Nanobody edits against a four helix bundle protein from Croceivirga radicis

Target sequence: MSSQAYSNLPVYQKSLALKDLSAAVAHYFAKDYSNYKLSRTASLRDVIANSLITDTSLIIASIENASNATCSASRARNASQINIIIRNLLSYCNGLEKDGVKEREYLNLLRFELKAFRKSFKVWRKSILK

Starting nanobody: QVQLVESGGGLVQAGGSLRLSCAASGFTISNNIMWWYRQAPGKEREWVAAISSKGGTTWYADSVKGRFTISRDNAKNTVYLQMNSLKPEDTAVYYCNVKIRSGSRPPGEYWGQGTQVTVSA

The two are predicted to dock like this:
Amino acid sequence: MSSQAYSNLPVYQKSLALKDLSAAVAHYFAKDYSNYKLSRTASLRDVIANSLITDTSLIIASIENASNATCSASRARNASQINIIIRNLLSYCNGLEKDGVKEREYLNLLRFELKAFRKSFKVWRKSILK
Amino acid sequence: QVQLVESGGGLVQAGGSLRLSCAASGFTISNNIMWWYRQAPGKEREWVAAISSKGGTTWYADSVKGRFTISRDNAKNTVYLQMNSLKPEDTAVYYCNVKIRSGSRPPGEYWGQGTQVTVSA
Repeated sequence: MSSQAYSNLPVYQKSLALKDLSAAVAHYFAKDYSNYKLSRTASLRDVIANSLITDTSLIIASIENASNATCSASRARNASQINIIIRNLLSYCNGLEKDGVKEREYLNLLRFELKAFRKSFKVWRKSILK
Repeated sequence: QVQLVESGGGLVQAGGSLRLSCAASGFTISNNIMWWYRQAPGKEREWVAAISSKGGTTWYADSVKGRFTISRDNAKNTVYLQMNSLKPEDTAVYYCNVKIRSGSRPPGEYWGQGTQVTVSA
């Protein structure tokens, strides 16, 4: 019921696109990025793949939490978390590139979607921090 | 085995339209980003469009944005490229592509044979 309130926000729609793309990147570049196997025999790509999944899920949760929050401090904390994650996602793109990923189109789309998300995020952040 | 077969190319006058199809077999497109590329004679293959696994997001090269529309029909395991307002510079062989990991093997790229699109002035 209340989950519909934020579903039409441009920032939310962009976060879903970003998660979709991040999942495709993770699945394509890594063999096994489950939390259980990461603790045992993780490669750099497997670690980044898990981080892409968990970080984009956390963006979505942060938008939901901020949208449902009753105080400005909670909204500010969620917005600050999203800002940190944006920087982490850029670092993951750079890490994959340094590790020799050949399919640059995936990285290019991910960077493009992240830039589009950041623009929507800045607009939304102003609206929730008034 | 993974196979992509493009169709729908042909000769068309500038300003015209064509609809390309890419029939996939040996895998389901429903969980994969699907891609269109093109290659003009003597030029490098260039990216044209992509569509997300769920179909909710589409991406286009600047040169085709607003004129081309990528779509998918997961029930038919087929991807489409609607090309409107065609220009002579759109003349190329058009390729469908998927980038997938098959089992535990290294990730692979799969290409169709291509379909020729020729746009006359």

The site is mostly helical. The target's Ala17, Asp20, Leu21, Ala24, His27 and Tyr28 form one stretch, followed by a loop containing Ala30, while Glu105, Tyr106, Leu109, Phe112 and Glu113 form another. Numbering is sequential along each chain, with no antibody scheme applied. All structures and binding effects here are computed, and none has been checked by experiment.

In the starting nanobody, Ile33 and Trp35 of CDR1 meet target Tyr106 and its neighbors, while framework Tyr37 hydrogen bonds to target Glu105. In CDR2, Trp59 lies against target Leu21, Leu109 and Phe112 and hydrogen bonds to Glu113. CDR3 brings Lys99 and Pro107 against target Tyr28, and Arg101 bonds to the target backbone from Tyr28 to Ala30. Each variant edits the nanobody and is compared with the incumbent, the best design so far.

Variant 1. Trp35 to Lys, Lys54 to Tyr and Arg101 to Glu give a much poorer predicted binder. The complex cannot be modeled reliably, so only the old contacts offer clues. Trp35 covers target Glu105, Tyr106 and Leu109, and Arg101 donates hydrogen bonds to the target backbone, which glutamate's side chain cannot do. Either loss could matter more than that of Lys54, which only grazes target Asp20.

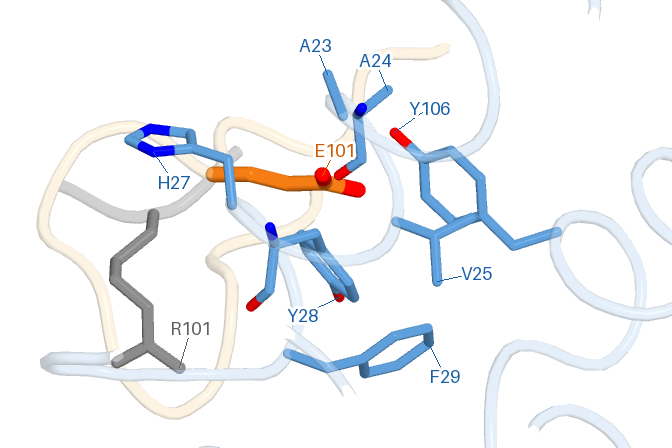
Arg101 to Glu, laid onto the earlier pose near target His27, Tyr28 and Phe29, with the old side chain gray, the new one orange and target residues blue. Throughout, dashed lines are the polar contacts of just the one model drawn; the text follows the consensus of the predictions, so the two can differ.

Variant 2. With Lys54 to Arg, Trp59 to Leu and Pro107 to Arg, the predicted effect is strongly negative. No dependable pose emerges. Leucine is hydrophobic but lacks both the broad ring of Trp59 and the NH that can bond to target Glu113. That is a plausible cause, though the contact of Pro107 with target Tyr28 is also at stake.

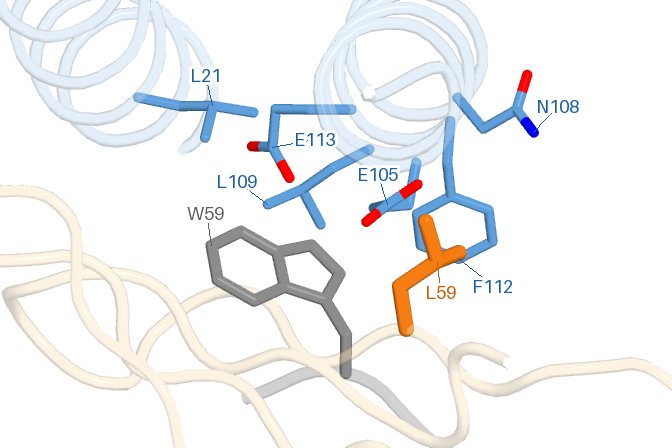
Trp59 to Leu, with target Leu21, Leu109, Phe112 and Glu113.

Variant 3. Combining Trp59 to Met, Lys99 to Tyr and Gly108 to Met is expected to reduce affinity sharply. Again the placement is uncertain. Methionine cannot donate a side-chain hydrogen bond to target Glu113, and a rigid tyrosine may not fit where Lys99 meets target Tyr28 and Tyr106. The starting design remains the incumbent.

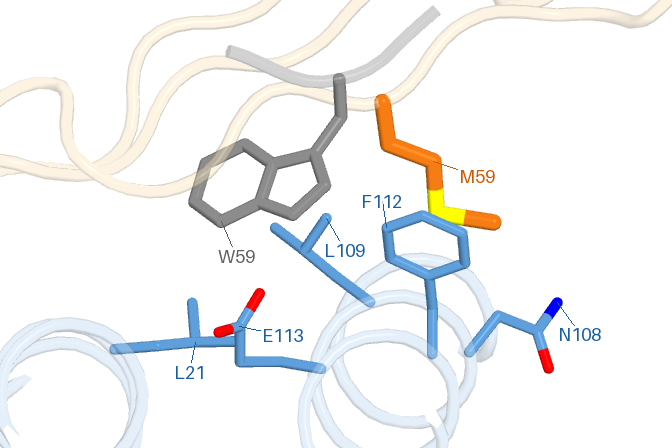
Trp59 to Met, beside target Leu21, Leu109, Phe112 and Glu113.

Variant 4. The design with Ser52 to Leu, Lys54 to Pro and Arg101 to Lys is expected to be a much stronger binder. The pose shifts. Where Ser52 only skims target Asp20, leucine rests against Asp20 and Leu21, plausibly burying more surface. Lys101 lies along target Tyr28 and Lys31 and keeps a hydrogen bond to the Ala30 backbone, while position 54 stays peripheral. All three edits carry forward in the new incumbent.

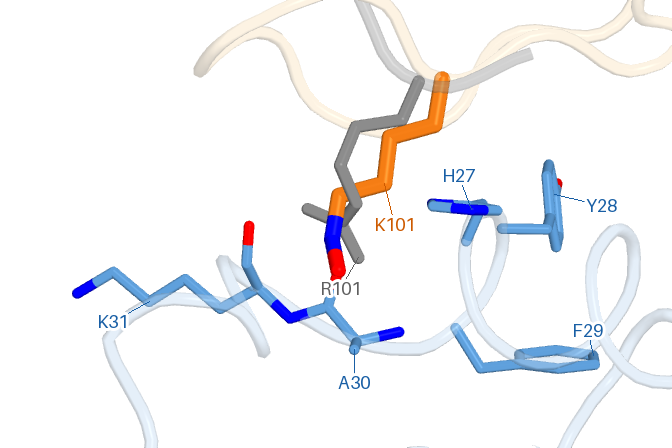
Arg101 to Lys, with the target stretch from His27 to Lys31.

Variant 5. Ile33 to Thr, Pro54 to Tyr and Trp59 to His make a poorer predicted binder. Thr33 trades contact with target Ala24, Tyr106 and Leu109 for hydrogen bonding to Asp20, and Tyr54 reaches target Leu16 and Ala17. His59 keeps the bond to target Glu113 but loses Leu21. The pose moves, and the hydrogen bonds from nanobody Tyr37 and Lys101 disappear. The new contacts apparently fail to cover these losses.

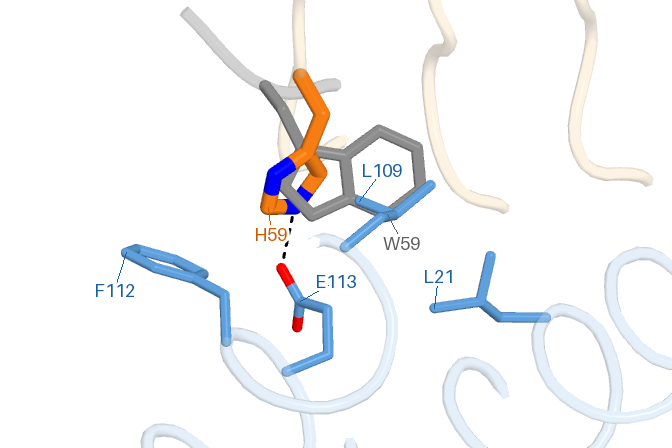
Trp59 to His, among target Leu21, Leu109, Phe112 and Glu113.

Variant 6. For Lys99 to Arg, Ile100 to Asp and Pro107 to Asp, the predicted effect is negative. Arg99 keeps contact with target Tyr28 and Tyr106 and adds Glu103, but the backbone hydrogen bond from position 99 to Tyr106 goes. Asp107 replaces proline's packing against target Tyr28 with a backbone hydrogen bond, and Asp100 hardly engages. Surrounding that aromatic ring with acids may be a poor trade.

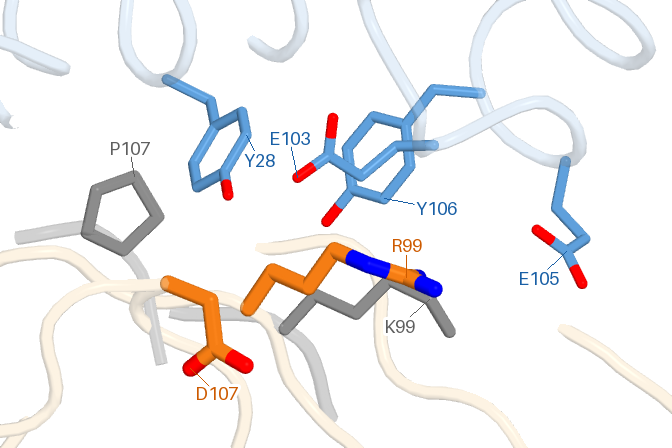
Lys99 to Arg and Pro107 to Asp, with target Tyr28, Glu103, Glu105 and Tyr106.

Variant 7. Trp35 to Asp, Lys99 to Met and Lys101 to Tyr are expected to give a far weaker binder. The model settles on no clear arrangement. In the old pose, Asp35 would put a small acid beside target Glu105 and leave Leu109 less covered. Both lysine charges vanish too, so several causes are possible.

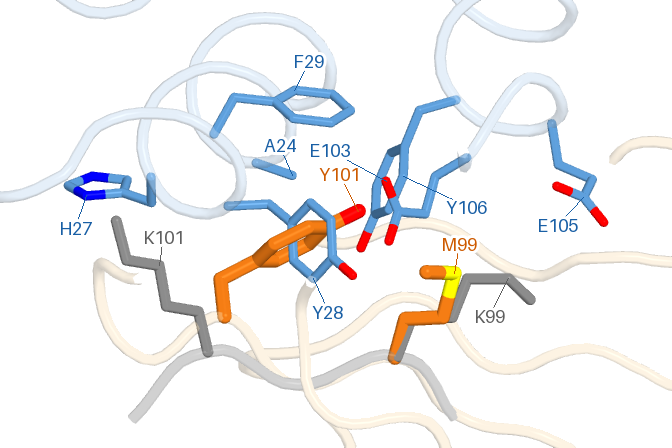
Lys101 to Tyr and Lys99 to Met, laid onto the earlier pose near target His27, Tyr28, Glu103 and Tyr106.

Variant 8. Gly55 to Asn, Ile100 to Phe and Pro107 to Phe yield a much poorer predicted binder. There is no trustworthy pose, and the old contacts explain little, since only Pro107 makes substantial contact, with target Tyr28. The added phenylalanines might crowd or reshape CDR3.

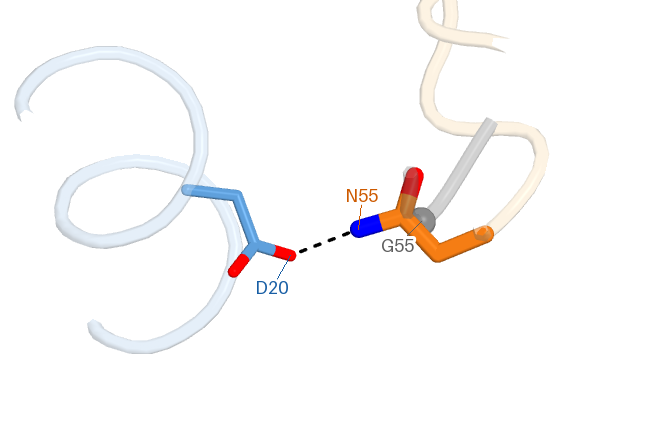
Gly55 to Asn, near target Asp20.

Variant 9. Together, Leu52 to Ser, Pro54 to Arg and Lys101 to Arg are expected to reduce affinity. Ser52 gives up leucine's packing against target Asp20 and Leu21, and Arg54 remains marginal. Arg101 bonds to the target backbone at Tyr28 instead of Ala30. Reverting positions 52 and 101 supports their role in variant 4 without separating them.

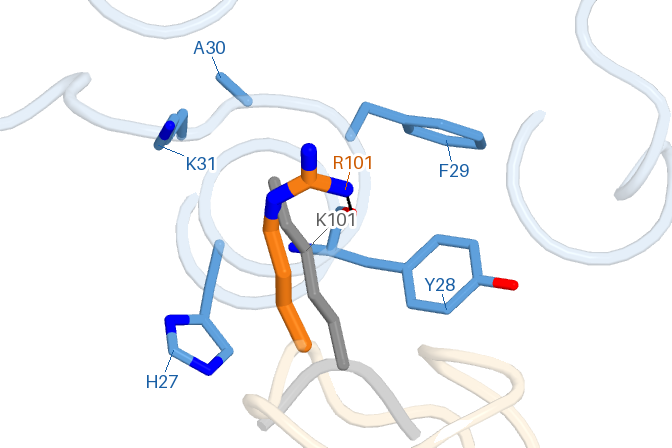
Lys101 to Arg, with target residues His27 through Lys31.

Variant 10. The predicted effect of Ser53 to Asn, Ile100 to Glu and Lys101 to Ser is negative. Ser101 still touches target Tyr28 but loses Lys31 and the bond to the Ala30 backbone, presumably because it is too short. Asn53 makes no lasting contact, and Glu100 only brushes target His27 and Tyr28.

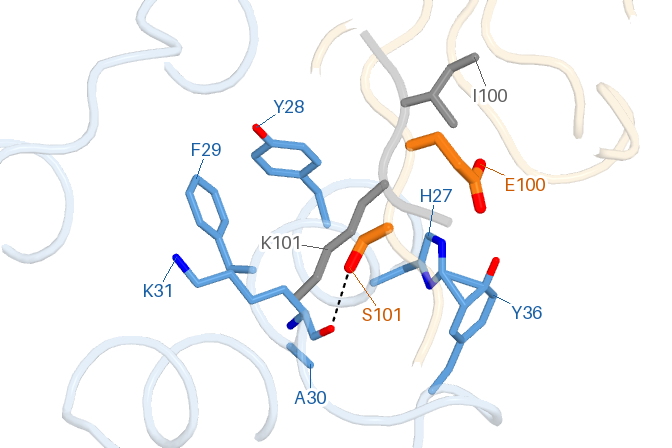
Lys101 to Ser and Ile100 to Glu, near target His27, Tyr28, Ala30 and Lys31.

Variant 11. Leu52 to Met, Trp59 to Tyr and Lys101 to Glu are expected to reduce affinity greatly. The binding geometry is unresolved. Each edit alters an established contact: Leu52 with target Asp20 and Leu21, Trp59 with the patch around target Leu109, and Lys101 with the target's Ala30 backbone. Charge reversal at 101 is one suspect among them.

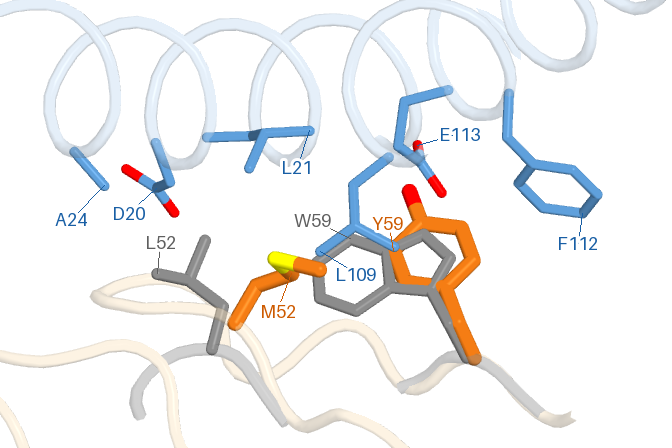
Trp59 to Tyr and Leu52 to Met, laid onto the earlier pose by target Asp20, Leu21, Leu109 and Glu113.

Variant 12. With Ile33 to Tyr, Lys99 to Tyr and Pro107 to Asn, the nanobody is expected to be a much weaker binder. No convincing complex forms in the model. Ile33 and Lys99 both adjoin target Tyr106, so bulky rings at both positions may overcrowd that spot.

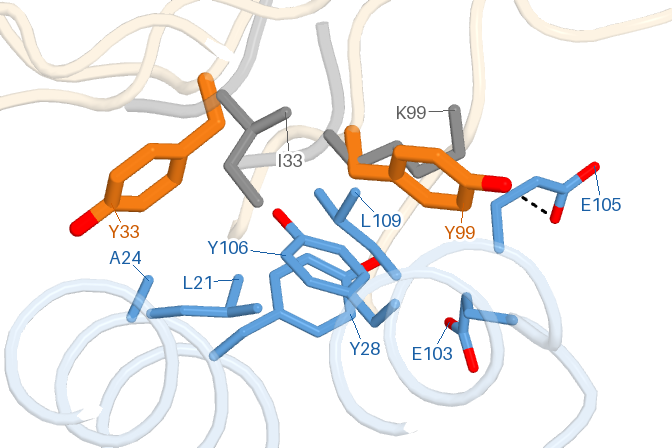
Lys99 to Tyr and Ile33 to Tyr, with target Ala24, Tyr28, Tyr106 and Leu109.

Variant 13. Gly55 to Ser, Ile100 to Leu and Lys101 to Gln produce a poorer predicted binder. Neutral Gln101 hydrogen bonds to target His27 instead of the Ala30 backbone. Nanobody Pro107 leaves target Tyr28, although Lys99 gains target Glu105. Ser55 and Leu100 make only glancing contact, so the change at 101 seems the likeliest cause. Variant 4 remains the incumbent.

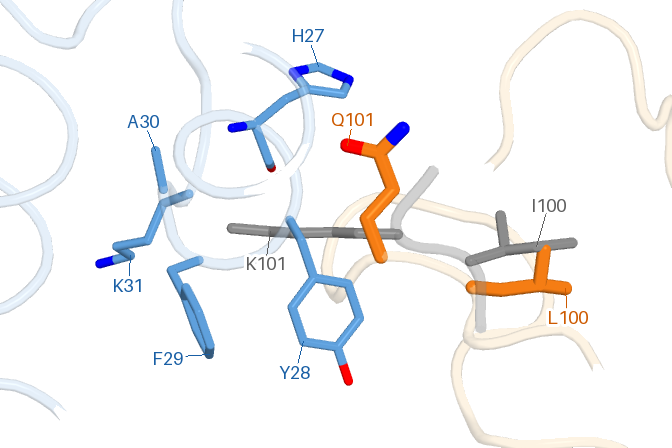
Lys101 to Gln and Ile100 to Leu, beside target His27, Tyr28 and Ala30.

Variant 14. Pro54 to Ser, Gly55 to Ser and Glu109 to Asp are expected to enhance affinity. The edited residues explain little directly: Ser55 skims target Asp20, and the others make no persistent contact. Elsewhere, nanobody Thr57 gains target Ala17 and a hydrogen bond to Asp20, Trp47 takes over target Phe112 from Trp59, and Tyr37 loses its bond to target Glu105. CDR2 may simply seat better. This becomes the incumbent.

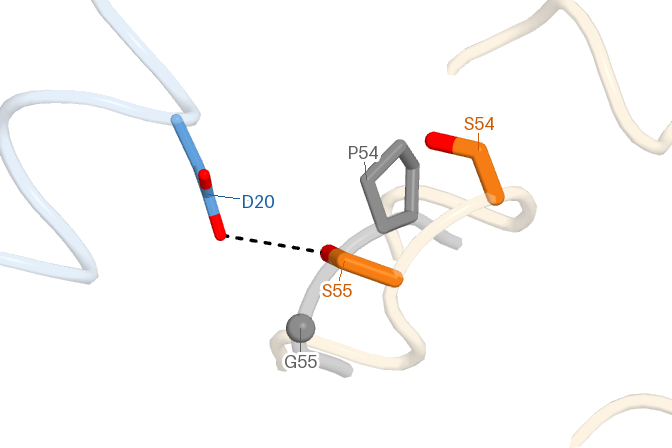
Gly55 to Ser and Pro54 to Ser, near target Asp20.

Variant 15. Leu52 to Ile, Ser55 to Leu and Ile100 to Leu give a better predicted binder. Ile52 keeps the contacts that Leu52 has by now, target Asp20 and Ala24, while Leu55 settles against Asp20. Nanobody Thr57 also closes on target Asp20, and Trp59 on target Ala17. Leu100 stays marginal, so snugger CDR2 packing is the likely gain. All three edits pass into the new incumbent.

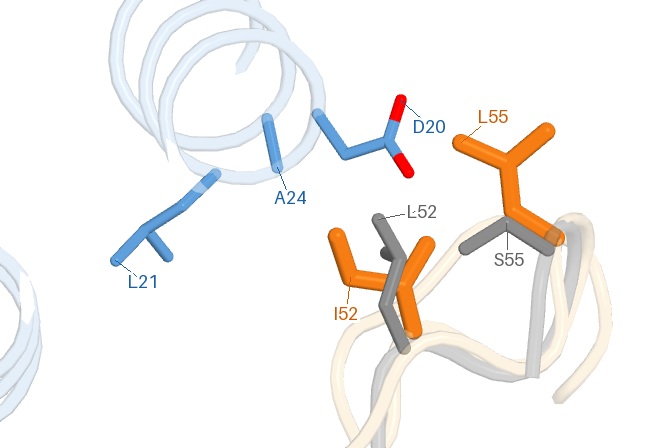
Leu52 to Ile and Ser55 to Leu, with target Asp20, Leu21 and Ala24.

Variant 16. For Asn31 to Asp, Ile52 to Leu and Lys101 to Glu, the predicted effect is strongly negative. Glu101 hydrogen bonds to target His27 but loses lysine's bonds to the His27 and Ala30 backbone. Leu52 swaps target Ala24 for Leu21, Asp31 stays clear, and nanobody Thr57 loses target Ala17 and its bond to Asp20. Since leucine at 52 works in earlier incumbents, the acid at 101, possibly disfavored by nearby target Asp32, is the likelier culprit.

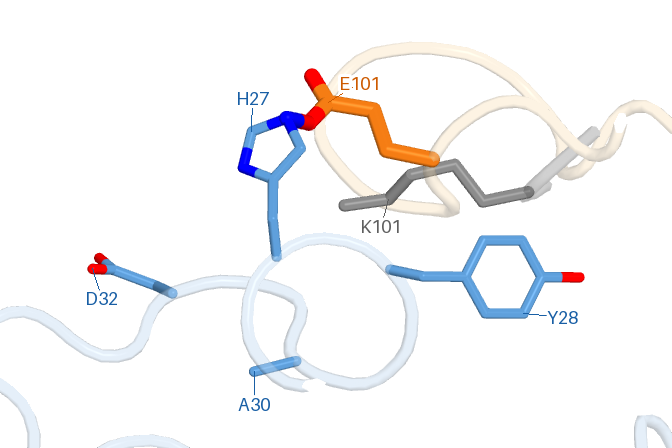
Lys101 to Glu, with target His27, Tyr28, Ala30 and Asp32.

Variant 17. Leu100 to Met, Lys101 to Arg and Ser102 to Leu are expected to make a far weaker binder. Arg101 bonds to the target backbone at Tyr28 and Phe29 instead of His27 and Ala30, and no longer lies against Tyr28. Met100 and Leu102 add little contact. Nanobody Trp47 loses target Leu109 and Phe112, and Ile52 loses target Ala24. Positive charge at 101 apparently does not suffice.

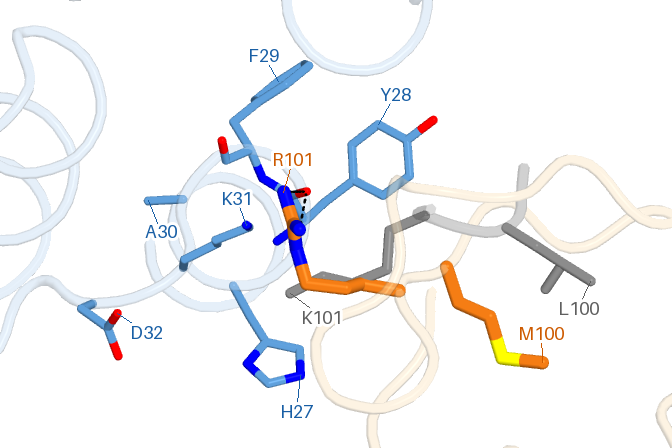
Lys101 to Arg and Leu100 to Met, along target residues His27 through Asp32.

Variant 18. Trp35 to Glu, Trp59 to Tyr and Leu100 to Ile give a much poorer predicted binder. Glu35 forfeits tryptophan's packing and sits near target Glu105, where like charges probably repel. Tyr59 retains target Leu109 and the bond to Glu113 but loses Ala17 and Leu21, suggesting that a single ring cannot span both helices. Ile100 stays peripheral.

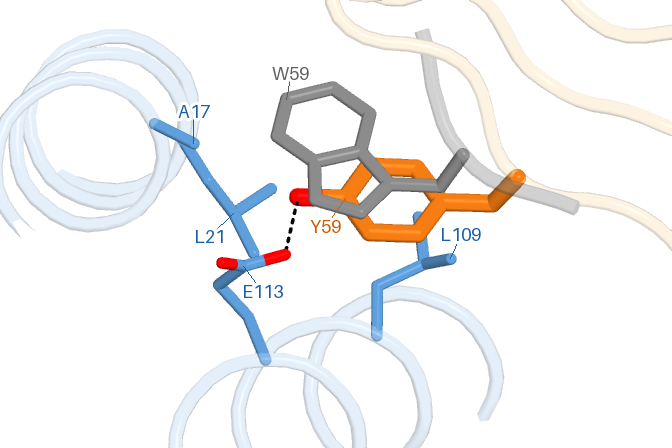
Trp59 to Tyr, with target Ala17, Leu21, Leu109 and Glu113.

The best design overall is variant 15, a much better predicted binder than the start. It carries Ser52 to Ile, Lys54 to Ser, Gly55 to Leu, Ile100 to Leu, Arg101 to Lys and Glu109 to Asp. Its interface is modeled with confidence, although nanobody Lys65 sits near the like-charged target Lys14.

Final nanobody: QVQLVESGGGLVQAGGSLRLSCAASGFTISNNIMWWYRQAPGKEREWVAAIISSLGTTWYADSVKGRFTISRDNAKNTVYLQMNSLKPEDTAVYYCNVKLKSGSRPPGDYWGQGTQVTVSA

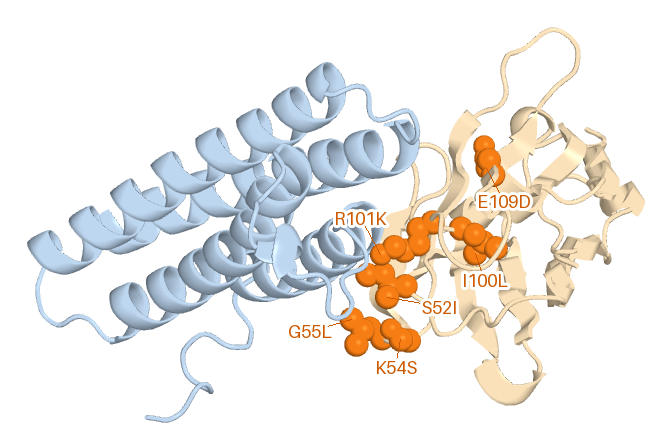
The whole final complex, with the target pale blue, the nanobody pale orange and side chains that differ from the start as orange spheres.

Because the edits come in groups, preferences at single positions are inferences. The predictions favor broad hydrophobic cover of the two helices: nanobody Trp35 over target Glu105, Tyr106 and Leu109, Trp47 on Leu109 and Phe112, and Ile33 between Ala24 and Tyr106. They favor tryptophan at 59, where it spans target Leu21 and Leu109 while bonding to Glu113. Around target Asp20, they favor aliphatic side chains at 52 and 55, with Thr57 supplying a hydrogen bond.

In CDR3, the predictions favor lysine at 99, against target Tyr28 and Tyr106 and near Glu103 and Glu105, and lysine at 101, reaching the target backbone at His27 and Ala30. The changes to avoid, on this evidence, are charged residues at 35, smaller side chains at 59, tyrosine at 33 or 99, loss of Pro107, and replacement of Lys101, especially by an acid.